# Interface mutations in a nanobody designed against a DUF1488 family protein

The target was a DUF1488 family protein from Alcaligenaceae.

Target sequence: MGVDESVKYQISPARIIFSFHTAENQKVIAQVSLYALERLVGRELRNADMCLEAYVLHKEAIHSVVLDRRGTSDSELITVTLPDVLKIKLTANEASLDAS

Starting nanobody sequence: QVQLVESGGGLVQAGGSLRLSCAASGRTLRIPVMAWFRQAPGKEREFVAAVDEDFDTSYADSVKGRFTISRDNAKNTVFLQMNSLKPEDTAVYYCAAPSLKYPYSPSFPDDYWGQGTQVTVSS

Predicted structure:
């Protein structure tokens, strides 16, 4: 449950900085790299608006990575990276519509 | 363009270890991430581990704690140290490197893949 989520684009290095609340109502601040976002959407992201849209589209998966890494030990800011994204299985949109 | 060559596969007893290597070659390449995938007969290819040029890593849950990925940026080579091997680790292991070319799919459709190296773990 997130009450006061924030999202902003950072130019250098290019990334999205965001916050959300855990189920225990703890605020978490994290980042996702440009390359990770581009891999999630499968295309180049050329400006801030595109990056913000990519983040919103994949927000749940990105937050899940943060929670998984934070839960083991975490004294540092978490950045969701390309290796994290390669691990994520995206939901299959074509779960089949076996339409005739 | 980019050629990936895996080595180090073979037959090993359960509980044993193997080290896989994958060398990338080609003209002056920037390779932001290198990864290992595996495919057992009759199963879908699955993610094993990845490492980026800043040495951030990610591992499949099934191998975490047993496998270690590393890379040598100067040689564009990635390694997979596999310890405490189990029969269920038996598969063809593939090295992969994503294309810098856009657009691409999150499932690696335009990425570079090696030919694969067989790992067989016997009980």
């Amino acid at each position: 449950m997130g009450v006061d989520e924030s999202v902003k684009y950072q130019i250098s290095p290019a990334r999205i900085i965001f916050s959300f609340h855990t189920a225990e109502n703890q605020k978490v601040i994290a980042q996702v790299s440009l390359y990770a976002l581009e891999r999630l959407v499968g295309r180049e992201l050329r400006n801030a608006d595109m990056c913000l849209e990519a983040y919103v589209l994949h927000k749940e998966a990105i937050h899940s990575v943060v929670l998984d890494r934070r839960g083991t030990s975490d004294s540092e800011l978490i950045t969701v990276t390309l290796p994290d994204v390669l691990k994520i299985k995206l939901t299959a949109n074509e779960a089949s519509l076996d339409a005739s | 363009q980019v050629q990936l060559v895996e080595s180090g596969g073979g037959l090993v007893q359960a509980g044993g270890s193997l080290r896989l290597s994958c060398a990338a070659s080609g003209r002056t390449l920037r390779i932001p991430v290198m990864a290992w995938f595996r495919q057992a007969p009759g199963k879908e290819r699955e993610f094993v581990a990845a490492v980026d040029e800043d040495f951030d890593t990610s591992y499949a849950d099934s191998v975490k704690g047993r496998f270690t990925i590393s890379r040598d940026n100067a040689k564009n080579t990635v390694f997979l140290q596999m310890n405490s091997l189990k029969p269920e680790d038996t598969a063809v292991y593939y090295c992969a490197a994503p294309s810098l070319k856009y657009p691409y799919s999150p499932s690696f459709p335009d990425d570079y893949w090696g030919q694969g190296t067989q790992v067989t773990v016997s009980s």

All structures and effects described here were computed, by predicting each complex and evaluating its interface, and none was measured.

## CDR2 and target P83

The first variant carried S58A in the nanobody's CDR2 (numbering is sequential along each chain). S58 had rested against target P83 and hydrogen-bonded to its backbone. The mutation was predicted to boost binding, and the variant became the incumbent, the best design so far and the parent of the next variants. A58 kept the packing without the hydrogen bond, which suggested that a small nonpolar group suited the proline ring better than a hydroxyl, which is costly to remove from water.

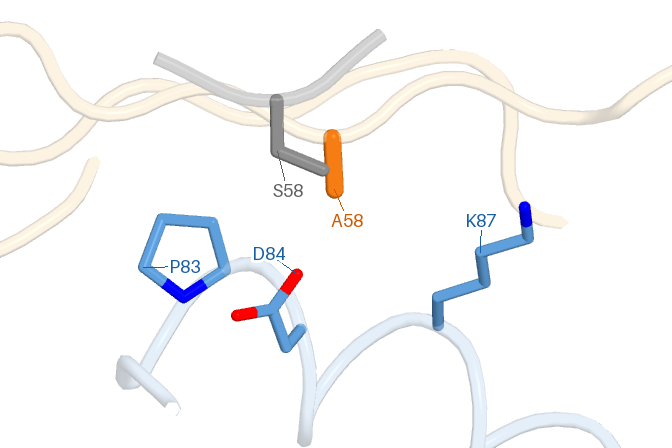
S58A is shown with the old side chain in gray, the new one in orange, and target P83, D84 and K87 in blue. Dashes in these pictures mark polar contacts in a single prediction; the text follows the consensus of the predictions, so the two can differ.

## CDR3 and the neighbouring CDR1

Y102L replaced a CDR3 tyrosine that lay against target R43 and E44. Computed binding was essentially unchanged, and the incumbent stayed. In a shifted pose, L102 also reached target E38, R39 and G42, and the backbone of binder L100 hydrogen-bonded to R39. Losses probably offset these gains: binder D111 gave up its salt bridge to target R39, while binder V33 and F47 parted from target P83 and L86, respectively.

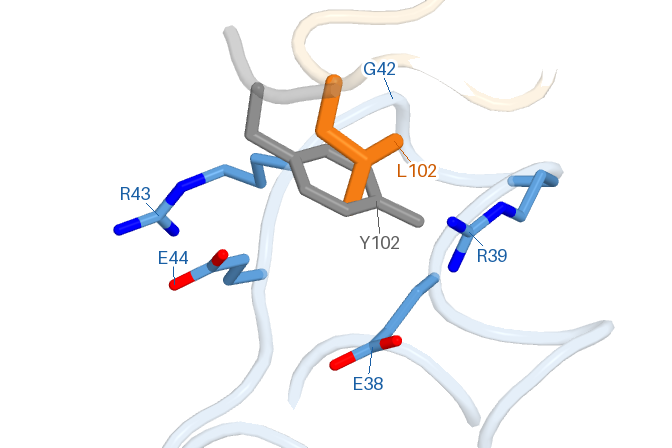
Y102L is shown with target E38, R39, G42, R43 and E44.

P32F/P98Q exchanged two prolines, of which P32 in CDR1 had no consistent target contact and P98 in CDR3 touched target L86. Predicted affinity was far lower, and the nanobody could not be placed reliably on the target. A polar amide beside leucine or a change in loop shape might have been responsible, but the two mutations could not be separated.

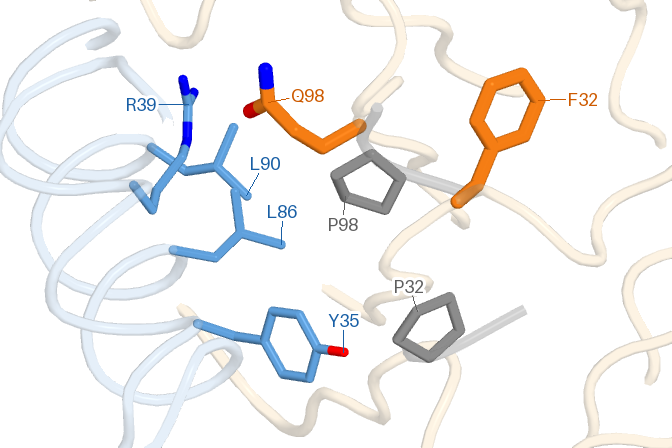
P32F/P98Q is shown with target Y35, R39, L86 and L90.

In A35R/Y102L/Y104L/D111G, the original A35 had grazed target L86, and Y102 had met target R43 and E44. Y104 and D111 had both engaged target R39, by packing and by a salt bridge. The set was predicted to destabilize the complex severely, and no dependable pose emerged. Removing an acid while adding an arginine plausibly made the binder a poorer partner for the positively charged R39.

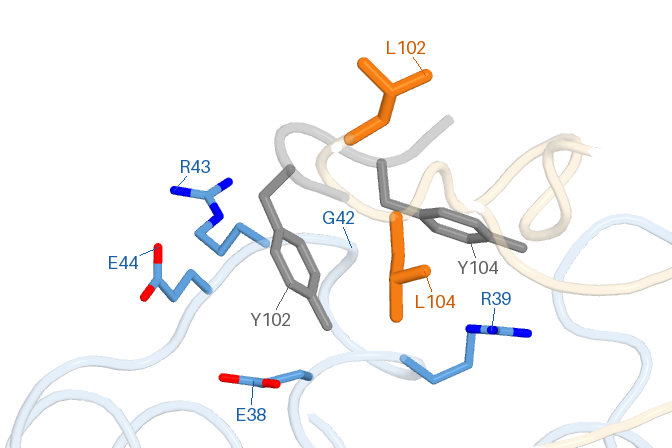
Y102L and Y104L appear beside target E38, R39, G42, R43 and E44.

## The loops facing target Y35–E44 and T81–K87

Y59H/L100Y altered a CDR2 residue whose backbone hydrogen-bonded to target K87 and a CDR3 leucine that leaned on target Y35. Computed binding went down. H59 preserved the hydrogen bond, as a main-chain interaction allows, but Y100 found no lasting partner, and binder F108 lost target L90. The lost packing seemed the likelier cause, although neither mutation was tested alone.

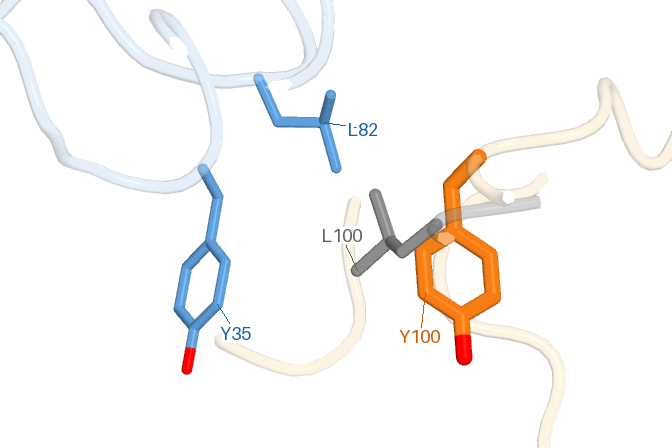
L100Y is shown with target Y35 and L82.

A58T revisited the alanine that sat against target P83. This single mutation was predicted to diminish binding sharply, and it left the binding mode unresolved. Threonine restores a hydroxyl and adds a branch next to the backbone. Since alanine had also outperformed serine, the site appeared to offer little room and little reward for polarity.

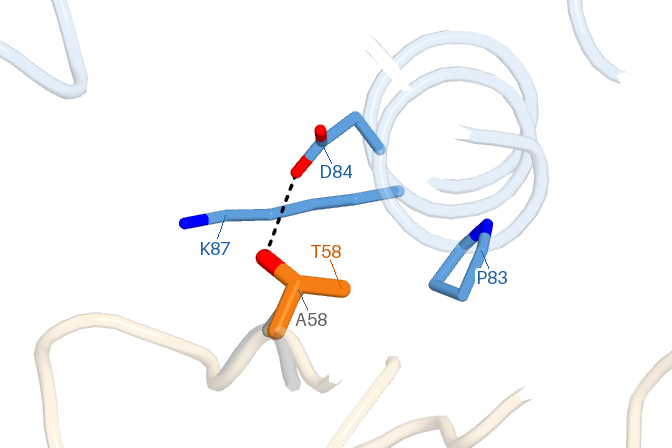
A58T is shown with target P83, D84 and K87.

The next variant was P32Y/D52N/Y102H/Y104V. P32 had lacked a regular partner, whereas D52 had contacted target P83, Y102 target R43 and E44, and Y104 target R39. Predicted affinity was much lower, with no trustworthy pose to explain why. An aromatic residue at binder position 32 had again accompanied a large loss, though again alongside other mutations.

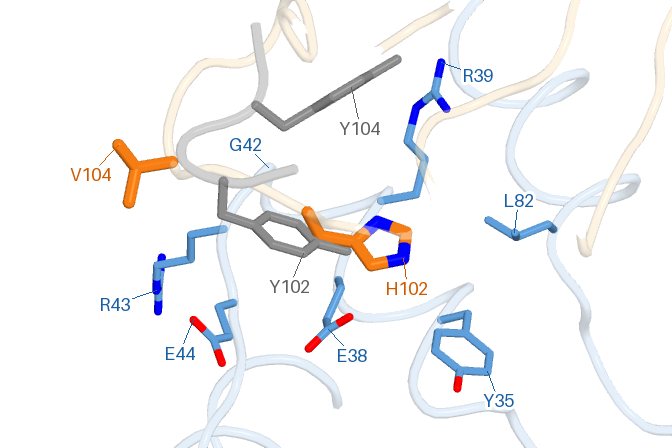
Y102H and Y104V appear with target Y35, E38, R39, G42, R43, E44 and L82.

V51A/L100F/Y102S/D111P changed a valine that brushed target P83, together with the CDR3 residues that met target Y35, the R43–E44 pair and R39, respectively. Computed binding fell steeply, and the nanobody's position became uncertain. Proline could not replace the aspartate's salt bridge and might have distorted the base of CDR3, but any of the mutations could have contributed.

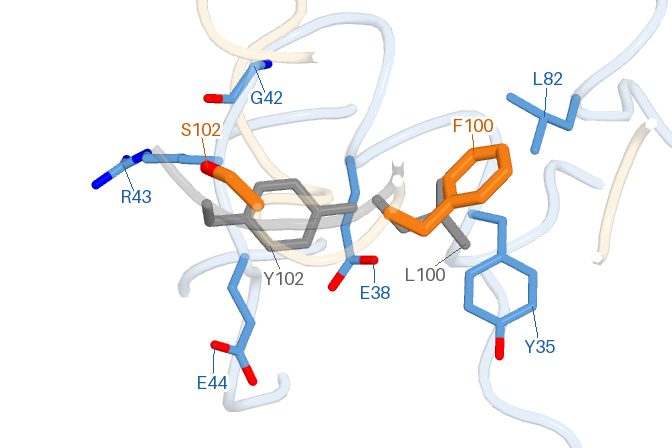
L100F and Y102S are laid onto the earlier design's pose, beside target Y35, E38, G42, R43, E44 and L82.

V51Y/S107M enlarged two residues with little part in the interface: V51 only skimmed target P83, and S107 made no persistent contact. The pair was predicted to destabilize the complex greatly. No reliable arrangement was found, and the original contacts did not account for the loss.

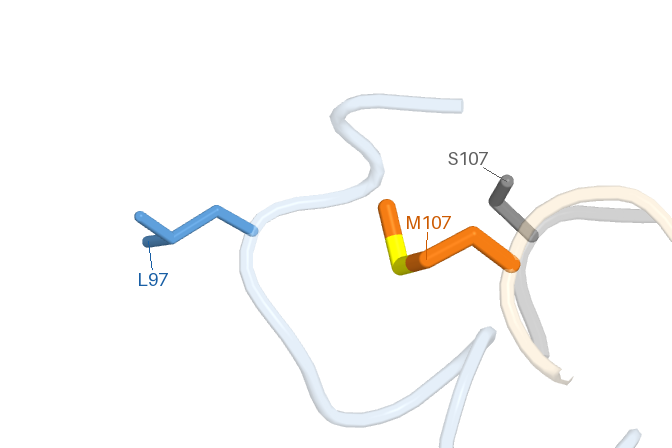
S107M is shown with target L97.

In D56L/P103Q, the CDR2 aspartate had packed against target T81, while the CDR3 proline had scarcely reached target G42. Predicted affinity was far below the incumbent's, and the model settled on no credible pose. Leucine may have been a poor neighbour for the polar threonine, or losing the proline may have loosened CDR3.

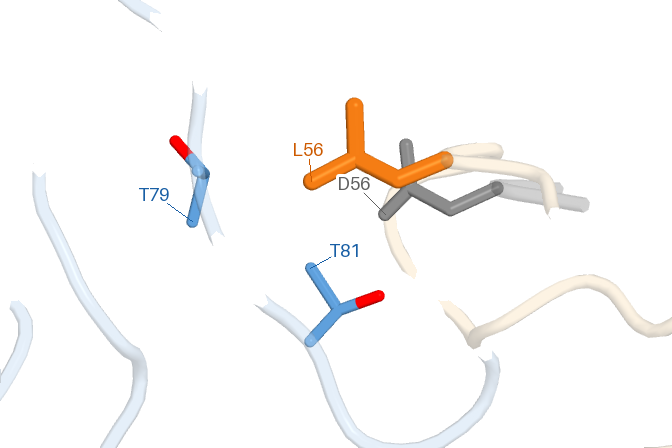
D56L is shown with target T79 and T81.

## The aromatic residues of CDR3

R30I/Y102Q/Y104S/F108L replaced a CDR1 arginine that packed against and hydrogen-bonded to target Y35. It also removed the rings that touched target R43 and E44 (Y102), R39 (Y104) and L90 (F108). Computed binding decreased. The pose shifted and none of the new side chains held a stable contact, so the variant had apparently surrendered interactions without replacing them.

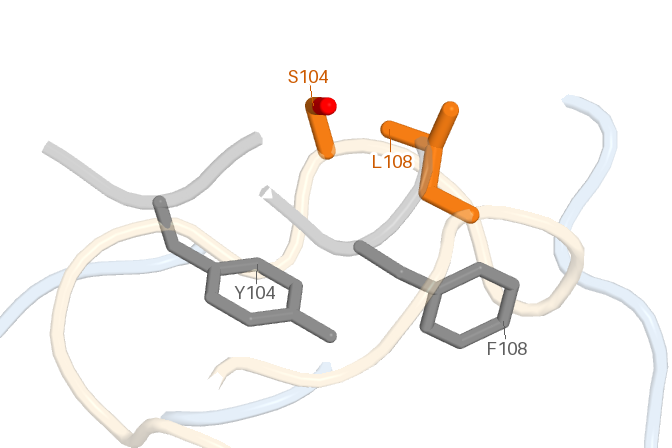
Y104S and F108L are shown with the old binder laid onto the new pose and no target residue near enough to draw.

D52Y/A58M/Y102K/Y104W changed two CDR2 residues lying against target P83 and the tyrosines that met target R39, R43 and E44. These mutations were predicted to diminish binding heavily, and the complex could not be modelled with confidence. Crowding around P83 would fit the earlier A58T result, and a lysine near target R43 might have added repulsion.

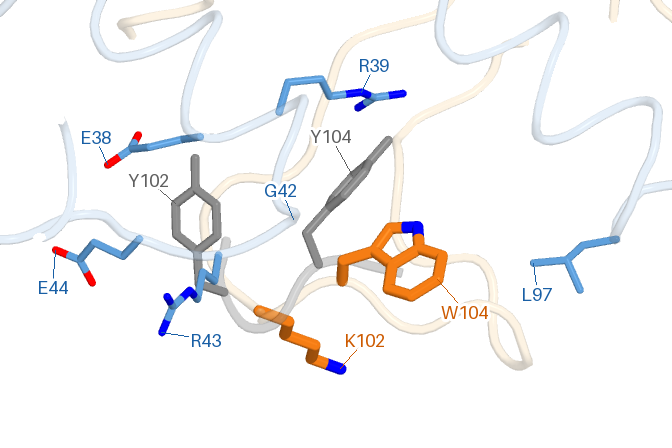
Y102K and Y104W are laid onto the earlier design's pose, with target E38, R39, G42, R43, E44 and L97.

Y102I/Y104N changed only those tyrosines, Y102 on target R43 and E44 and Y104 on target R39. Predicted affinity stayed about level, leaving the S58A design as the incumbent. The pose moved, I102 spread over target E38, R39 and G42–E44, and N104 just reached E44. As with Y102L, binder L100 gained a backbone hydrogen bond to target R39. This seemed to be another even trade, since binder V33 lost target P83 and L86, and binder F108 lost target L90.

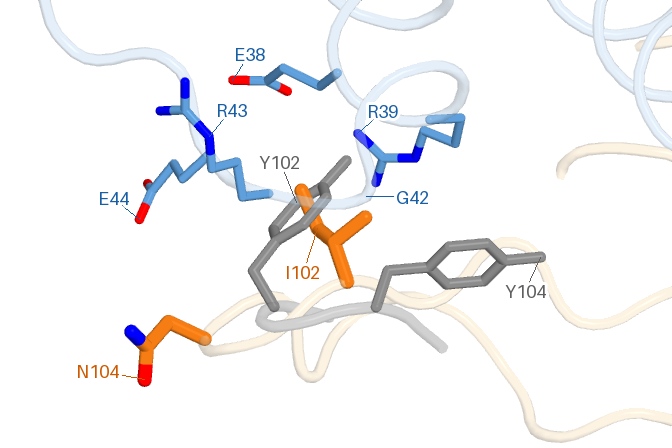
Y102I/Y104N is shown with target E38, R39, G42, R43 and E44.

## The contact with target T81 and the loop prolines

D56N/Y104N placed asparagines where the aspartate had touched target T81 and the tyrosine target R39. Computed binding went up, and both mutations joined S58A in a new incumbent. N56 stayed against T81, N104 only grazed target Y35 and E38, and binder F108 lost target L90, so the contacts offered no clear explanation. Shedding a charge at position 56 while keeping its size and polarity may have helped, but D56N was never tested alone.

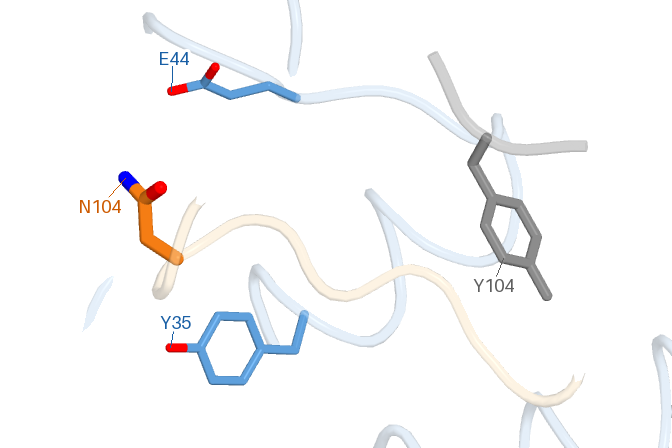
Y104N is shown near target Y35 and E44, with the old binder laid onto the new pose.

N56L/P109S replaced the new asparagine beside target T81 and a CDR3 proline that had no sustained contact. Predicted affinity was much lower, and no convincing pose remained. The result echoed D56L/P103Q and cast suspicion on the leucine, although both variants had also lost a proline.

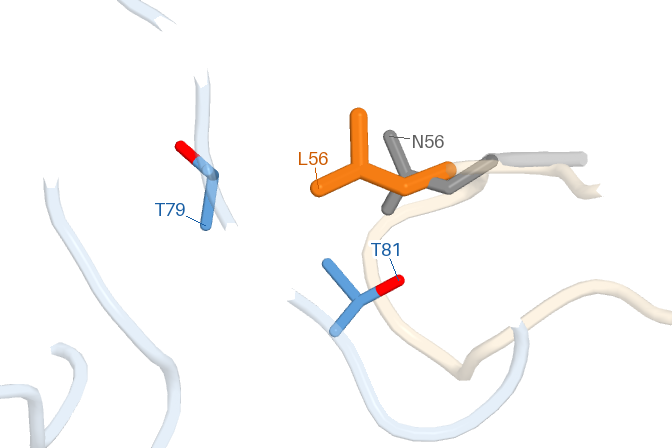
N56L is shown with target T79 and T81.

P32I/P98V/P106G/F108L removed three prolines and a phenylalanine. In the incumbent, P32 brushed target Y35, P106 packed against it, P98 had no regular partner, and F108 lay on target R39 and L86. The combination was predicted to stabilize the complex and became the incumbent.

In the shifted pose, binder I32 and P109 met target Y35, and V98 met target L82. G106 lightly touched target E44, while L108 packed along target E38, R43 and E44 and made a backbone hydrogen bond to E44. Binder F37 gained target L97 and binder A58 gained target K87, although binder V33 lost target L86. Freer loops may have let aliphatic side chains settle onto nonpolar surface, but no single mutation could be credited.

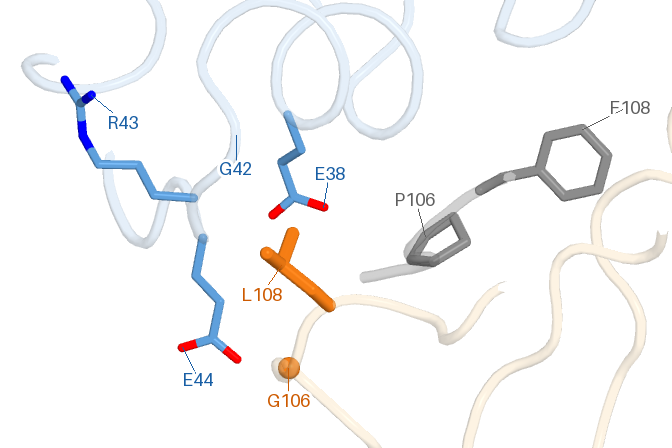
P106G and F108L are shown with target E38, G42, R43 and E44, the old binder being laid onto the new pose.

N56L was then made alone, at the asparagine that still rested on target T81. Computed binding dropped sharply. L56 made only glancing contact with target T81 and P83, and binder F37, D111 and W113 all lost their packing against target L97. Here the leucine alone accounted for the loss, in keeping with both earlier variants that carried it. A polar side chain beside T81 probably helped to seat the wider interface.

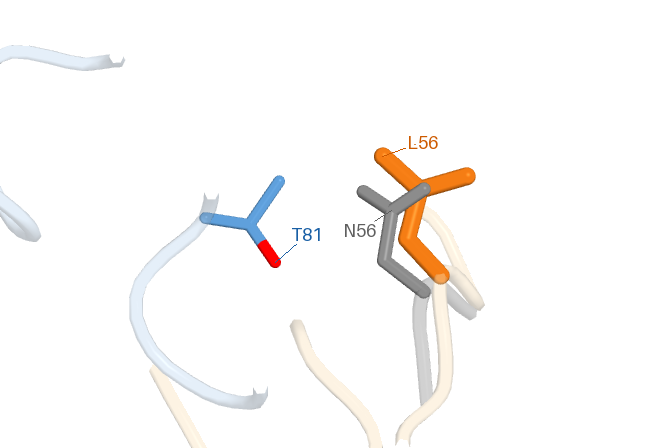
N56L is shown beside target T81.

## The interface as a whole

The best design overall was P32I/D56N/S58A/P98V/Y104N/P106G/F108L. Its predicted affinity was far higher than that of the starting nanobody, and its interface was modelled with moderate confidence.

Final nanobody sequence: QVQLVESGGGLVQAGGSLRLSCAASGRTLRIIVMAWFRQAPGKEREFVAAVDEDFNTAYADSVKGRFTISRDNAKNTVFLQMNSLKPEDTAVYYCAAVSLKYPNSGSLPDDYWGQGTQVTVSS

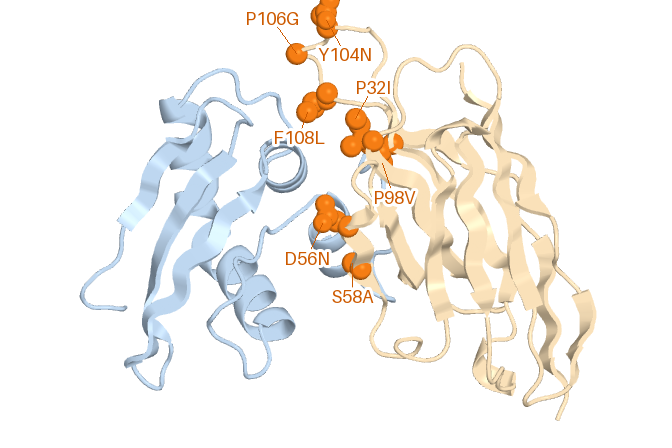
The final complex is shown with the target in pale blue, the binder in pale orange, and side chains that differ from the start as orange spheres.

The predictions favored a binder that fitted closely around the target's L82–K87 helix. Binder V33, A50, D52 and A58 surrounded target P83, while V98 met target L82 and F47 covered target L86 and K87. That lysine also engaged the backbone of binder Y59 and formed a salt bridge with binder D61. The clearest preferences were for a small nonpolar alanine at binder position 58 and a compact polar residue, such as asparagine, at 56.

Along the target's Y35–E44 stretch, the favored design placed nonpolar I32 and P109 against Y35, acidic D111 against R39, and L108 along E38, R43 and E44, with backbone hydrogen bonds from S107 and L108 to E44. The framework aromatics F37 and W113 covered target L97. Binder position 102 tolerated leucine or, alongside Y104N, isoleucine, but its extra contacts came with losses on the L82–K87 helix and no net gain.

The predictions most clearly disfavored threonine at binder position 58 and leucine at 56. With less certainty, because the mutations came in groups, they also argued against removing D111, placing aromatics at 32 or 100, and crowding target P83 with large side chains.